# Editing a minibinder against a Microbacterium GAF domain-containing protein

The target was a GAF domain-containing protein from Microbacterium, possibly a single domain of it.

Target sequence: MVELPVFRAPMRSRDDRIPAGSAVARALERGLCGLGGRLDTVPQSLRAAVARTAEAIGERAAQRLERFAAAPHGAFVWAKDAYDFLWLGRLTGDWHYDSNPGAWAVDLVHVRACTWSETPIPHDEAPPSVNATYARGGRNWQRIRDERAAPDTVRLWERFGVA

Starting binder, 84 residues: MSEEVRELVKEAAELIRRARIFAGANVGYFGPEDKDIFRKERKILRRYWYAGDDEEELRKVVEELRELLEEIKEIYRENKRRRR

Structure prediction before any mutation:
């Protein structure tokens, strides 16, 4: 059985006028996980979204979007909200562009359905690599490659997350 | 697990989620000066996490969460008033 990957999902906009944590709040409320990168016109496919992101924003942003969209169903994601609470989720759907004005307002427009844990996870229960990656900061969707991340995350999900 | 414990676990989880949603929806109204209330919430979260099926502890956790949610709302109202 291949272990599912574990990611961090900061969901932090590069637009400094958007309060930090706003996208995470929307994600938790609506069962989403995603990336920023608002586009002037709604892309009709992932390929179009990637191409337009490369053109409008940059090649690195486009590559991150591709990796986010390519993450397997059931992959684990760790988010931290505006108040230093950790949340564990699982990706349950395919990428789509969310054209809702509410998505634009918080810059959370490239989204996948995501089932979040019923409550946050205490910091001392989270895998050490999850705490470490968020302590380093940064705004990027990234795989957490520490070998303990997946087994520790699976154990937490079994106890706490929704089946 | 008794039915009483099951209901307390469910109520505590719901209160935690409600506090998180409220504070998240109103993120612009909380600042660094309000960190103590969220630190208090994280301590209660740990108590919830380790309470297991201890009915007496869960009743205390639920009561403290109810009070905490009202305190968070009061902080919001005070901060909103200061912005006019």
């Amino acid at each position: 059985m291949v272990e599912l990957p574990v990611f961090r999902a900061p969901m932090r906009s590069r637009d400094d006028r958007i309060p930090a944590g706003s996208a995470v709040a929307r994600a938790l409320e609506r069962g989403l996980c995603g990336l920023g990168g608002r586009l002037d016109t709604v892309p009709q496919s992932l390929r179009a979204a990637v191409a337009r992101t490369a053109e409008a924003i940059g090649e690195r942003a486009a590559q991150r979007l591709e990796r986010f969209a390519a993450a397997p169903h059931g992959a684990f994601v760790w988010a931290k909200d505006a108040y230093d609470f950790l949340w564990l989720g699982r990706l349950t759907g395919d990428w789509h562009y969310d054209s809702n004005p509410g998505a634009w307002a918080v810059d959370l427009v490239h989204v996948r359905a995501c089932t979040w844990s019923e409550t946050p996870i205490p910091h001392d229960e989270a895998p050490p690599s999850v705490n470490a990656t968020y302590a380093r900061g940064g705004r990027n969707w990234q795989r957490i490659r520490d070998e303990r991340a997946a087994p520790d995350t699976v154990r937490l999900w079994e106890r706490f997350g929704v089946a | 697990m008794s039915e009483e414990v099951r209901e307390l676990v469910k109520e505590a989880a719901e209160l935690i989620r409600r506090a998180r949603i409220f504070a998240g929806a109103n993120v612009g109204y909380f600042g660094p000066e309000d960190k103590d209330i969220f630190r208090k919430e994280r301590k209660i979260l740990r108590r919830y996490w380790y309470a297991g099926d201890d009915e007496e502890e869960l009743r205390k956790v639920v009561e403290e969460l109810r009070e905490l949610l009202e305190e968070i709302k009061e902080i919001y109202r005070e901060n909103k008033r200061r912005r006019r």

The site on the target spanned a helix bearing Leu28, a strand-and-loop region from Asp81 to Trp87, a loop from Ser117 to Pro122, and helical residues including Asp124, Glu125 and Phe160. The binder faced it with its first two helices.

All structures and binding effects here were predicted from modelled interfaces, not measured. Each candidate was built on and compared with the parent, the best design up to that point.

1. The first candidate had phenylalanine in place of binder Glu41, which lay against target Phe85 from the second helix. Predicted affinity was severely compromised. The new ring still met Phe85, but binder Arg20 lost its salt bridge to target Asp81, and Arg17 its hydrogen bond to the target's Leu28 backbone. The bulkier group may have shifted the first helix. The parent stayed.

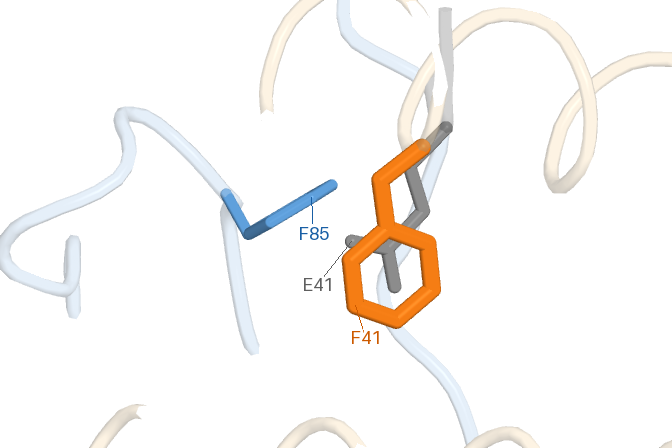
Phenylalanine (orange) in place of Glu41 (gray), beside target Phe85 (blue). Dashes in these pictures mark polar contacts in a single prediction; only those that persist from model to model count as bonds in the text.

2. Next came histidine in place of binder Trp49, a second-helix residue touching target Ile121, Pro122, Glu125, Leu156, Arg159 and Phe160. The computed outcome was essentially flat for binding. Histidine reached only Pro122 and Phe160, suggesting that a smaller aromatic ring could supply what mattered most. The edit was not kept.

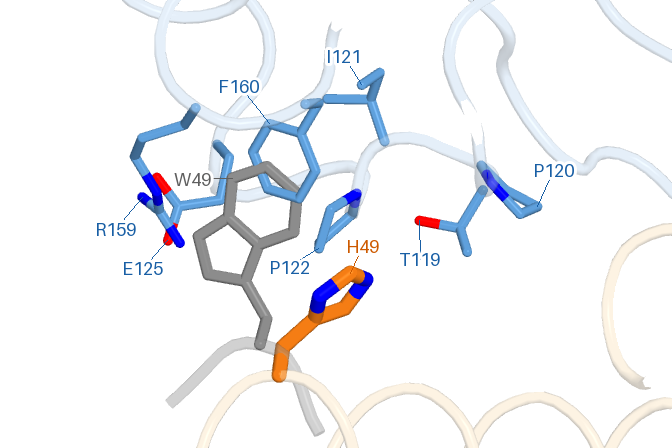
Histidine in place of Trp49, near target Ile121, Pro122 and Phe160.

3. This candidate put histidine in place of binder Arg46, which formed a salt bridge from the second helix to target Asp124. It was a predicted improvement on the parent. Histidine made no steady target contact, but binder Trp49 left Glu125, Leu156 and Arg159 to rest against target Pro120 and hydrogen-bond to its backbone. That reseating may have outweighed the salt bridge. This became the parent.

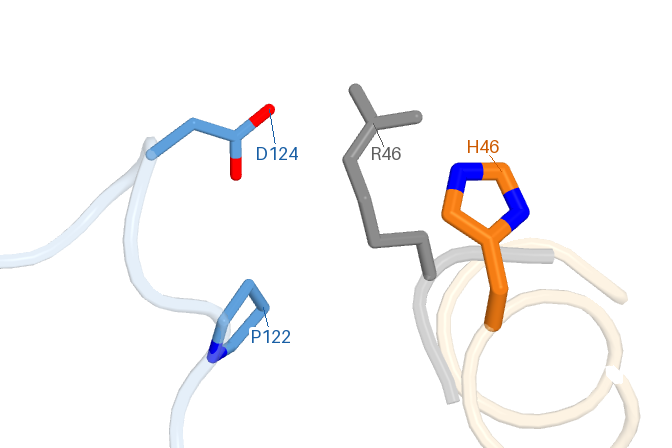
Histidine in place of Arg46, near target Pro122 and Asp124.

4. With methionine in place of binder Glu41, the neighbor of target Phe85, the variant showed greatly reduced predicted binding. Methionine kept that contact, while binder Ile16 lost target Pro120 and Arg17 lost its bonds to the target backbone at Leu28 and Ser117. As with phenylalanine, a greasier side chain seemed to disturb the first helix. The parent stayed.

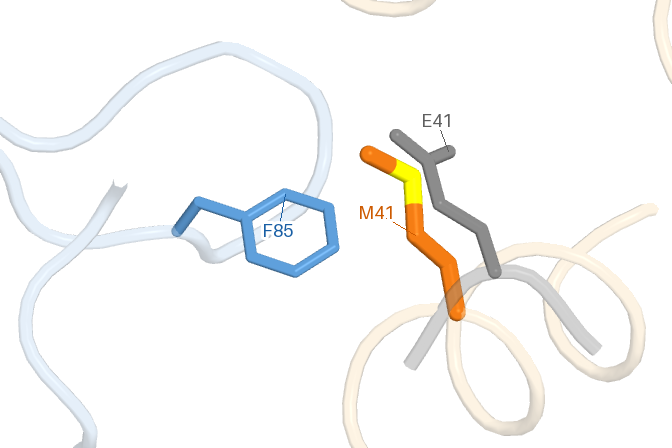
Methionine in place of Glu41, beside target Phe85.

5. Three binder edits came together: alanine in place of Val27, serine in place of Arg42 and threonine in place of Trp49. The old residues had touched, respectively, target Pro19, Ala82 and Tyr83; Tyr83 and Phe85; and Pro120 through Pro122 plus Phe160. Expected binding strength shrank sharply, and the complex could not be modelled reliably. Every edit trimmed a contacting side chain, probably leaving too little surface. None was kept.

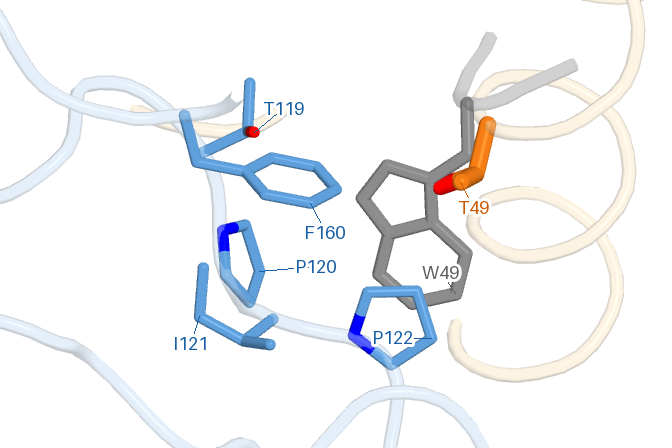
Threonine in place of Trp49, near target Pro120, Pro122 and Phe160.

6. Threonine in place of binder Trp49 was then tried alone, at the position covering target Pro120 through Pro122 and Phe160. Predicted affinity was badly compromised, so this edit sufficed for a large loss. Threonine touched Pro122 and Phe160, as histidine had on the earlier parent. The difference may lie in shape, since a flat ring covers proline and phenylalanine better than a short branch does. Tryptophan stayed.

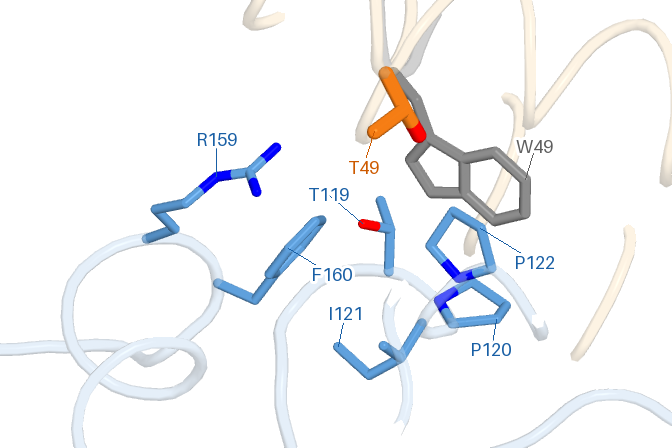
Threonine in place of Trp49, with target Pro120, Ile121, Pro122 and Phe160.

7. Leucine went in place of binder Ile44, a second-helix residue without steady target contact. The computed outcome was negative for binding. Leucine made no steady contact either, but binder Trp49 slipped off target Pro120 and back toward Glu125 and Leu156, suggesting an indirect effect through helix packing. The parent stayed.

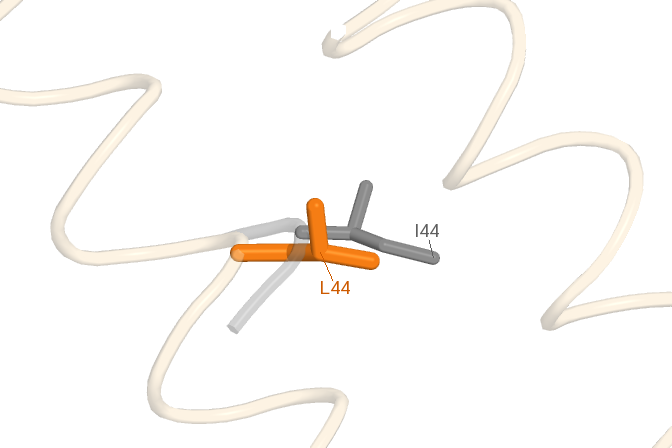
Leucine in place of Ile44, with no target residue close enough to draw.

8. Aspartate in place of binder Glu41 shortened the side chain beside target Phe85 while preserving its charge. This was a predicted regression from the parent. The Phe85 contact survived, but binder Trp49 again left target Pro120, and binder Val27 lost target Tyr83. Charge alone was apparently insufficient, and glutamate's length probably mattered too. The edit was dropped.

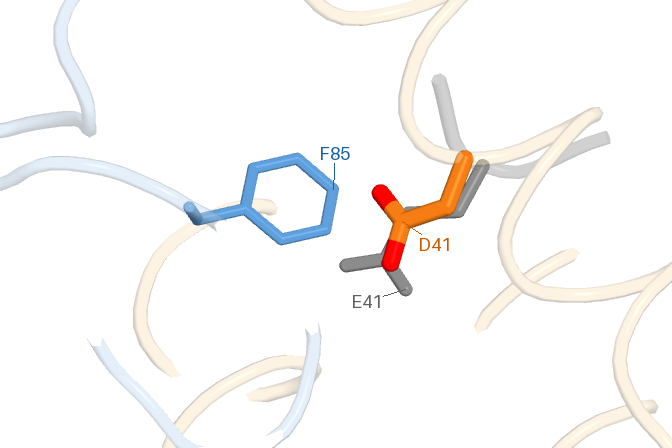
Aspartate in place of Glu41, beside target Phe85.

9. Aspartate went in place of binder Gly24, in the first helix, which only grazed target Gly21, Ser22, Ala25 and Tyr83. The variant showed roughly unchanged predicted binding. Aspartate contacted target Ala25, Asp81 and Tyr83 and hydrogen-bonded to the Ala82 backbone. Repulsion from the similarly charged Asp81 may have cancelled those gains. Glycine stayed.

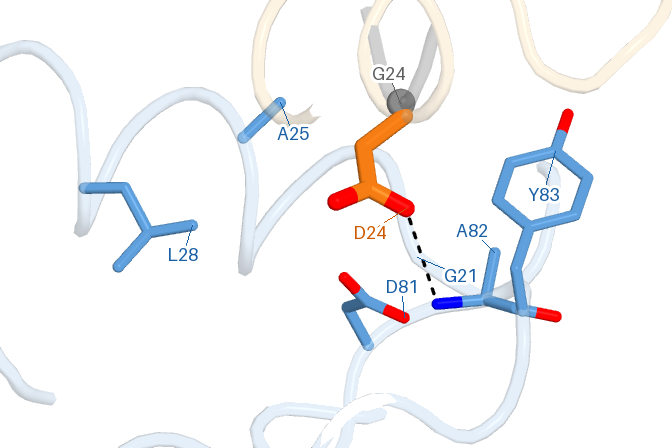
Aspartate in place of Gly24, near target Ala25, Asp81, Ala82 and Tyr83.

10. This candidate combined histidine in place of binder Arg20, threonine in place of Ile21 and glutamine in place of Glu41. Arg20 had paired with target Asp81 and touched Tyr83, Phe85, Trp87 and Pro120; Ile21 had met target Leu28 and Glu29, and Glu41 target Phe85. Expected binding strength fell steeply. Histidine lost Asp81 and Tyr83, threonine had no steady partner, and glutamine kept Phe85. Blame could not be assigned to one edit, and none was kept.

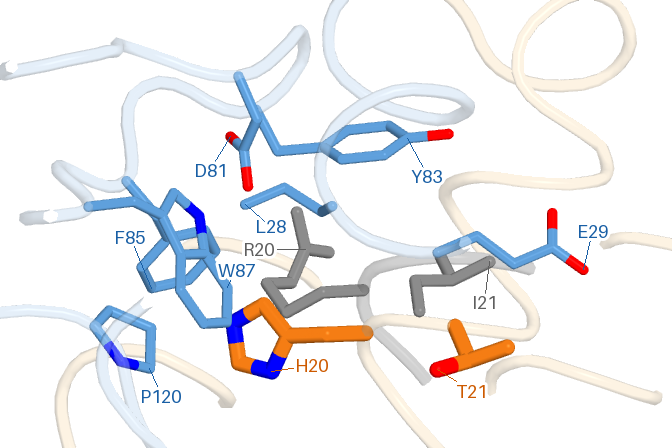
Histidine in place of Arg20 and threonine in place of Ile21, near target Leu28, Asp81, Phe85 and Trp87.

11. The binder next received isoleucine in place of Ala13, leucine in place of Arg20 and alanine in place of Leu68. Ala13 had brushed target Glu118 and Thr119, Arg20 had bridged to Asp81 beside the target's aromatic residues, and third-helix Leu68 had no steady target contact. Predicted affinity improved. Ile13 lay against Glu118, Leu20 gave up the salt bridge but retained target Phe85, Trp87 and Pro120, and binder Arg17 gained a bond to the Glu118 backbone. Leucine plausibly suited that nonpolar patch, although no edit was isolated. All three entered the new parent.

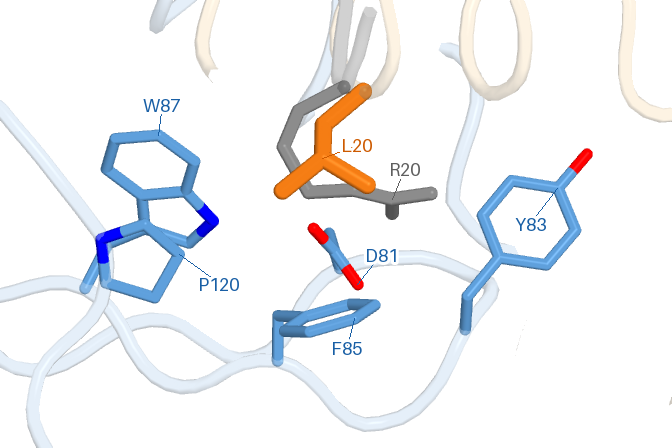
Leucine in place of Arg20, near target Asp81, Phe85, Trp87 and Pro120.

12. Leucine in place of binder Ile13, tyrosine in place of Phe38 and alanine in place of Leu45 altered residues touching, respectively, target Glu118, Tyr83, and Phe85 with Pro120. The computed outcome was strongly negative for binding, and no dependable arrangement emerged. Shrinking Leu45 might have left a gap, but the other edits could also have contributed. The parent stayed.

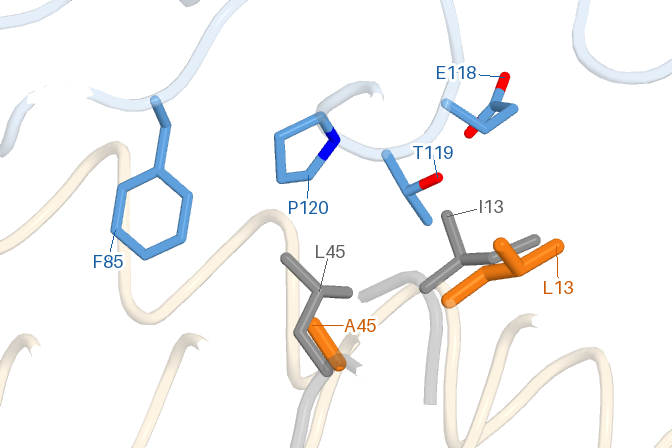
Leucine in place of Ile13 and alanine in place of Leu45, near target Phe85, Glu118 and Pro120.

13. Here histidine went in place of binder Ile13, leucine in place of loop residue Phe30 and aspartate in place of Glu41. These had touched target Glu118, Tyr83 (lightly) and Phe85, respectively. The result was a large predicted regression. His13 added target Thr119 and Leu30 met Tyr83, but Asp41 lost Phe85 and binder Arg17 lost its Glu118 bond. Aspartate had already been unfavorable alone, so it probably contributed. Nothing carried forward.

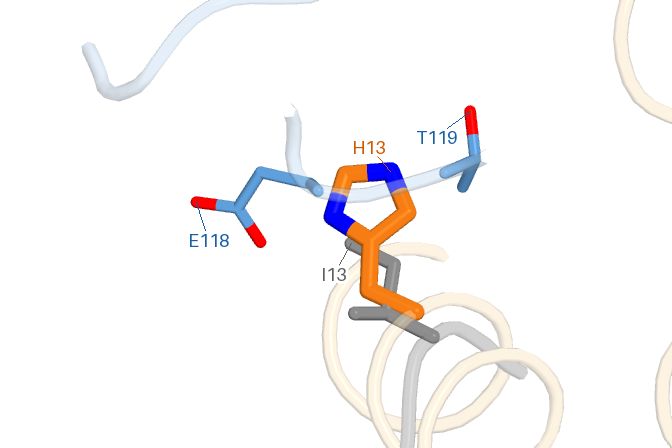
Histidine in place of Ile13, near target Glu118 and Thr119.

14. The next set was valine in place of binder Ile21, leucine in place of Phe38 and methionine in place of Trp49. These positions had met, respectively, target Leu28 and Glu29; Tyr83; and Pro120 through Pro122 plus Phe160. The variant showed much reduced predicted binding, with no trustworthy placement on the target. Losing the ring at position 49 fit the threonine result, without being proven responsible. The parent stayed.

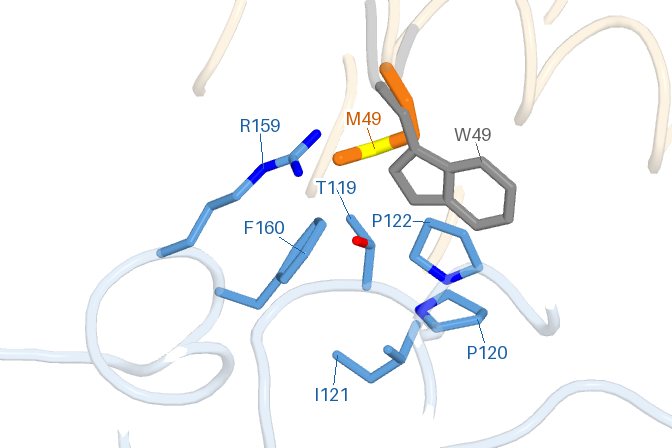
Methionine in place of Trp49, laid onto the parent's pose near target Pro120, Pro122 and Phe160.

15. Phenylalanine went in place of binder Ile21, which rested against target Leu28 and Glu29. Expected binding strength persisted at about the parent's level. The ring kept Leu28 but not Glu29. Binder Arg17 lost its bonds to the target's Leu28 and Ser117 backbones, perhaps offset by new packing elsewhere, including binder Phe30 against target Tyr83. Isoleucine stayed.

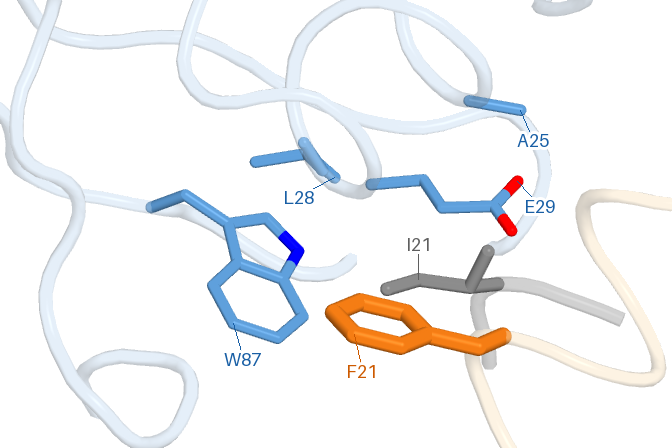
Phenylalanine in place of Ile21, near target Ala25, Leu28, Glu29 and Trp87.

16. This candidate had methionine in place of binder Leu20, asparagine in place of Phe38 and phenylalanine in place of Tyr48. The old residues had touched, respectively, target Phe85, Trp87 and Pro120; Tyr83; and, faintly, Thr119. Predicted affinity was severely compromised. Each replacement kept the same partners, so the contacts did not explain the loss, though a small polar asparagine may cover Tyr83 poorly. None was kept.

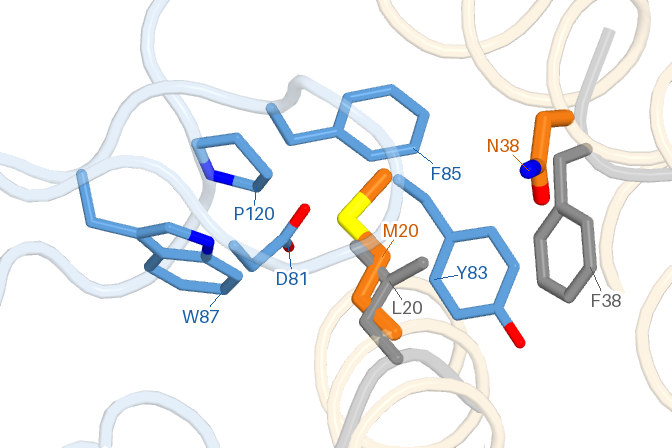
Methionine in place of Leu20 and asparagine in place of Phe38, near target Tyr83, Phe85, Trp87 and Pro120.

The best design overall was candidate 11, carrying Ile13, Leu20, His46 and Ala68. It was predicted to bind far better than the start, with a confidently modelled interface.

Final sequence: MSEEVRELVKEAIELIRRALIFAGANVGYFGPEDKDIFRKERKILHRYWYAGDDEEELRKVVEELREALEEIKEIYRENKRRRR

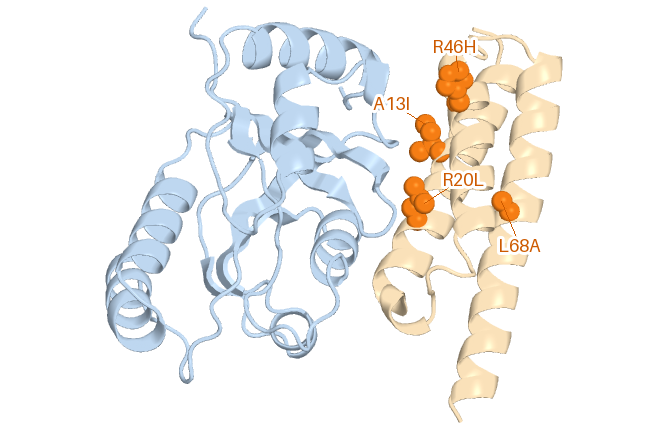
The final complex, with the target pale blue, the binder pale orange and side chains differing from the start as orange spheres.

The predictions favored nonpolar cover for target Phe85, Trp87 and Pro120, supplied by binder Leu20 and Leu45, and an aromatic ring at binder position 49 against target Pro122 and Phe160. Binder Ile13 met target Glu118, Ile21 or a phenylalanine met Leu28, and Phe38 met Tyr83. Every candidate replacing Phe38 fared far worse, though always alongside other edits.

On the polar side, the favored design used binder Arg17 and Arg42 to hydrogen-bond to the target backbone, while the original salt bridges to target Asp81 and Asp124 appeared dispensable. Glutamate was preferred at binder position 41 over every alternative tried. The predictions argued against replacing it, putting a small nonaromatic residue at position 49, trimming several contacting side chains at once, or assuming that a residue without target contacts, such as binder Ile44, was free to change.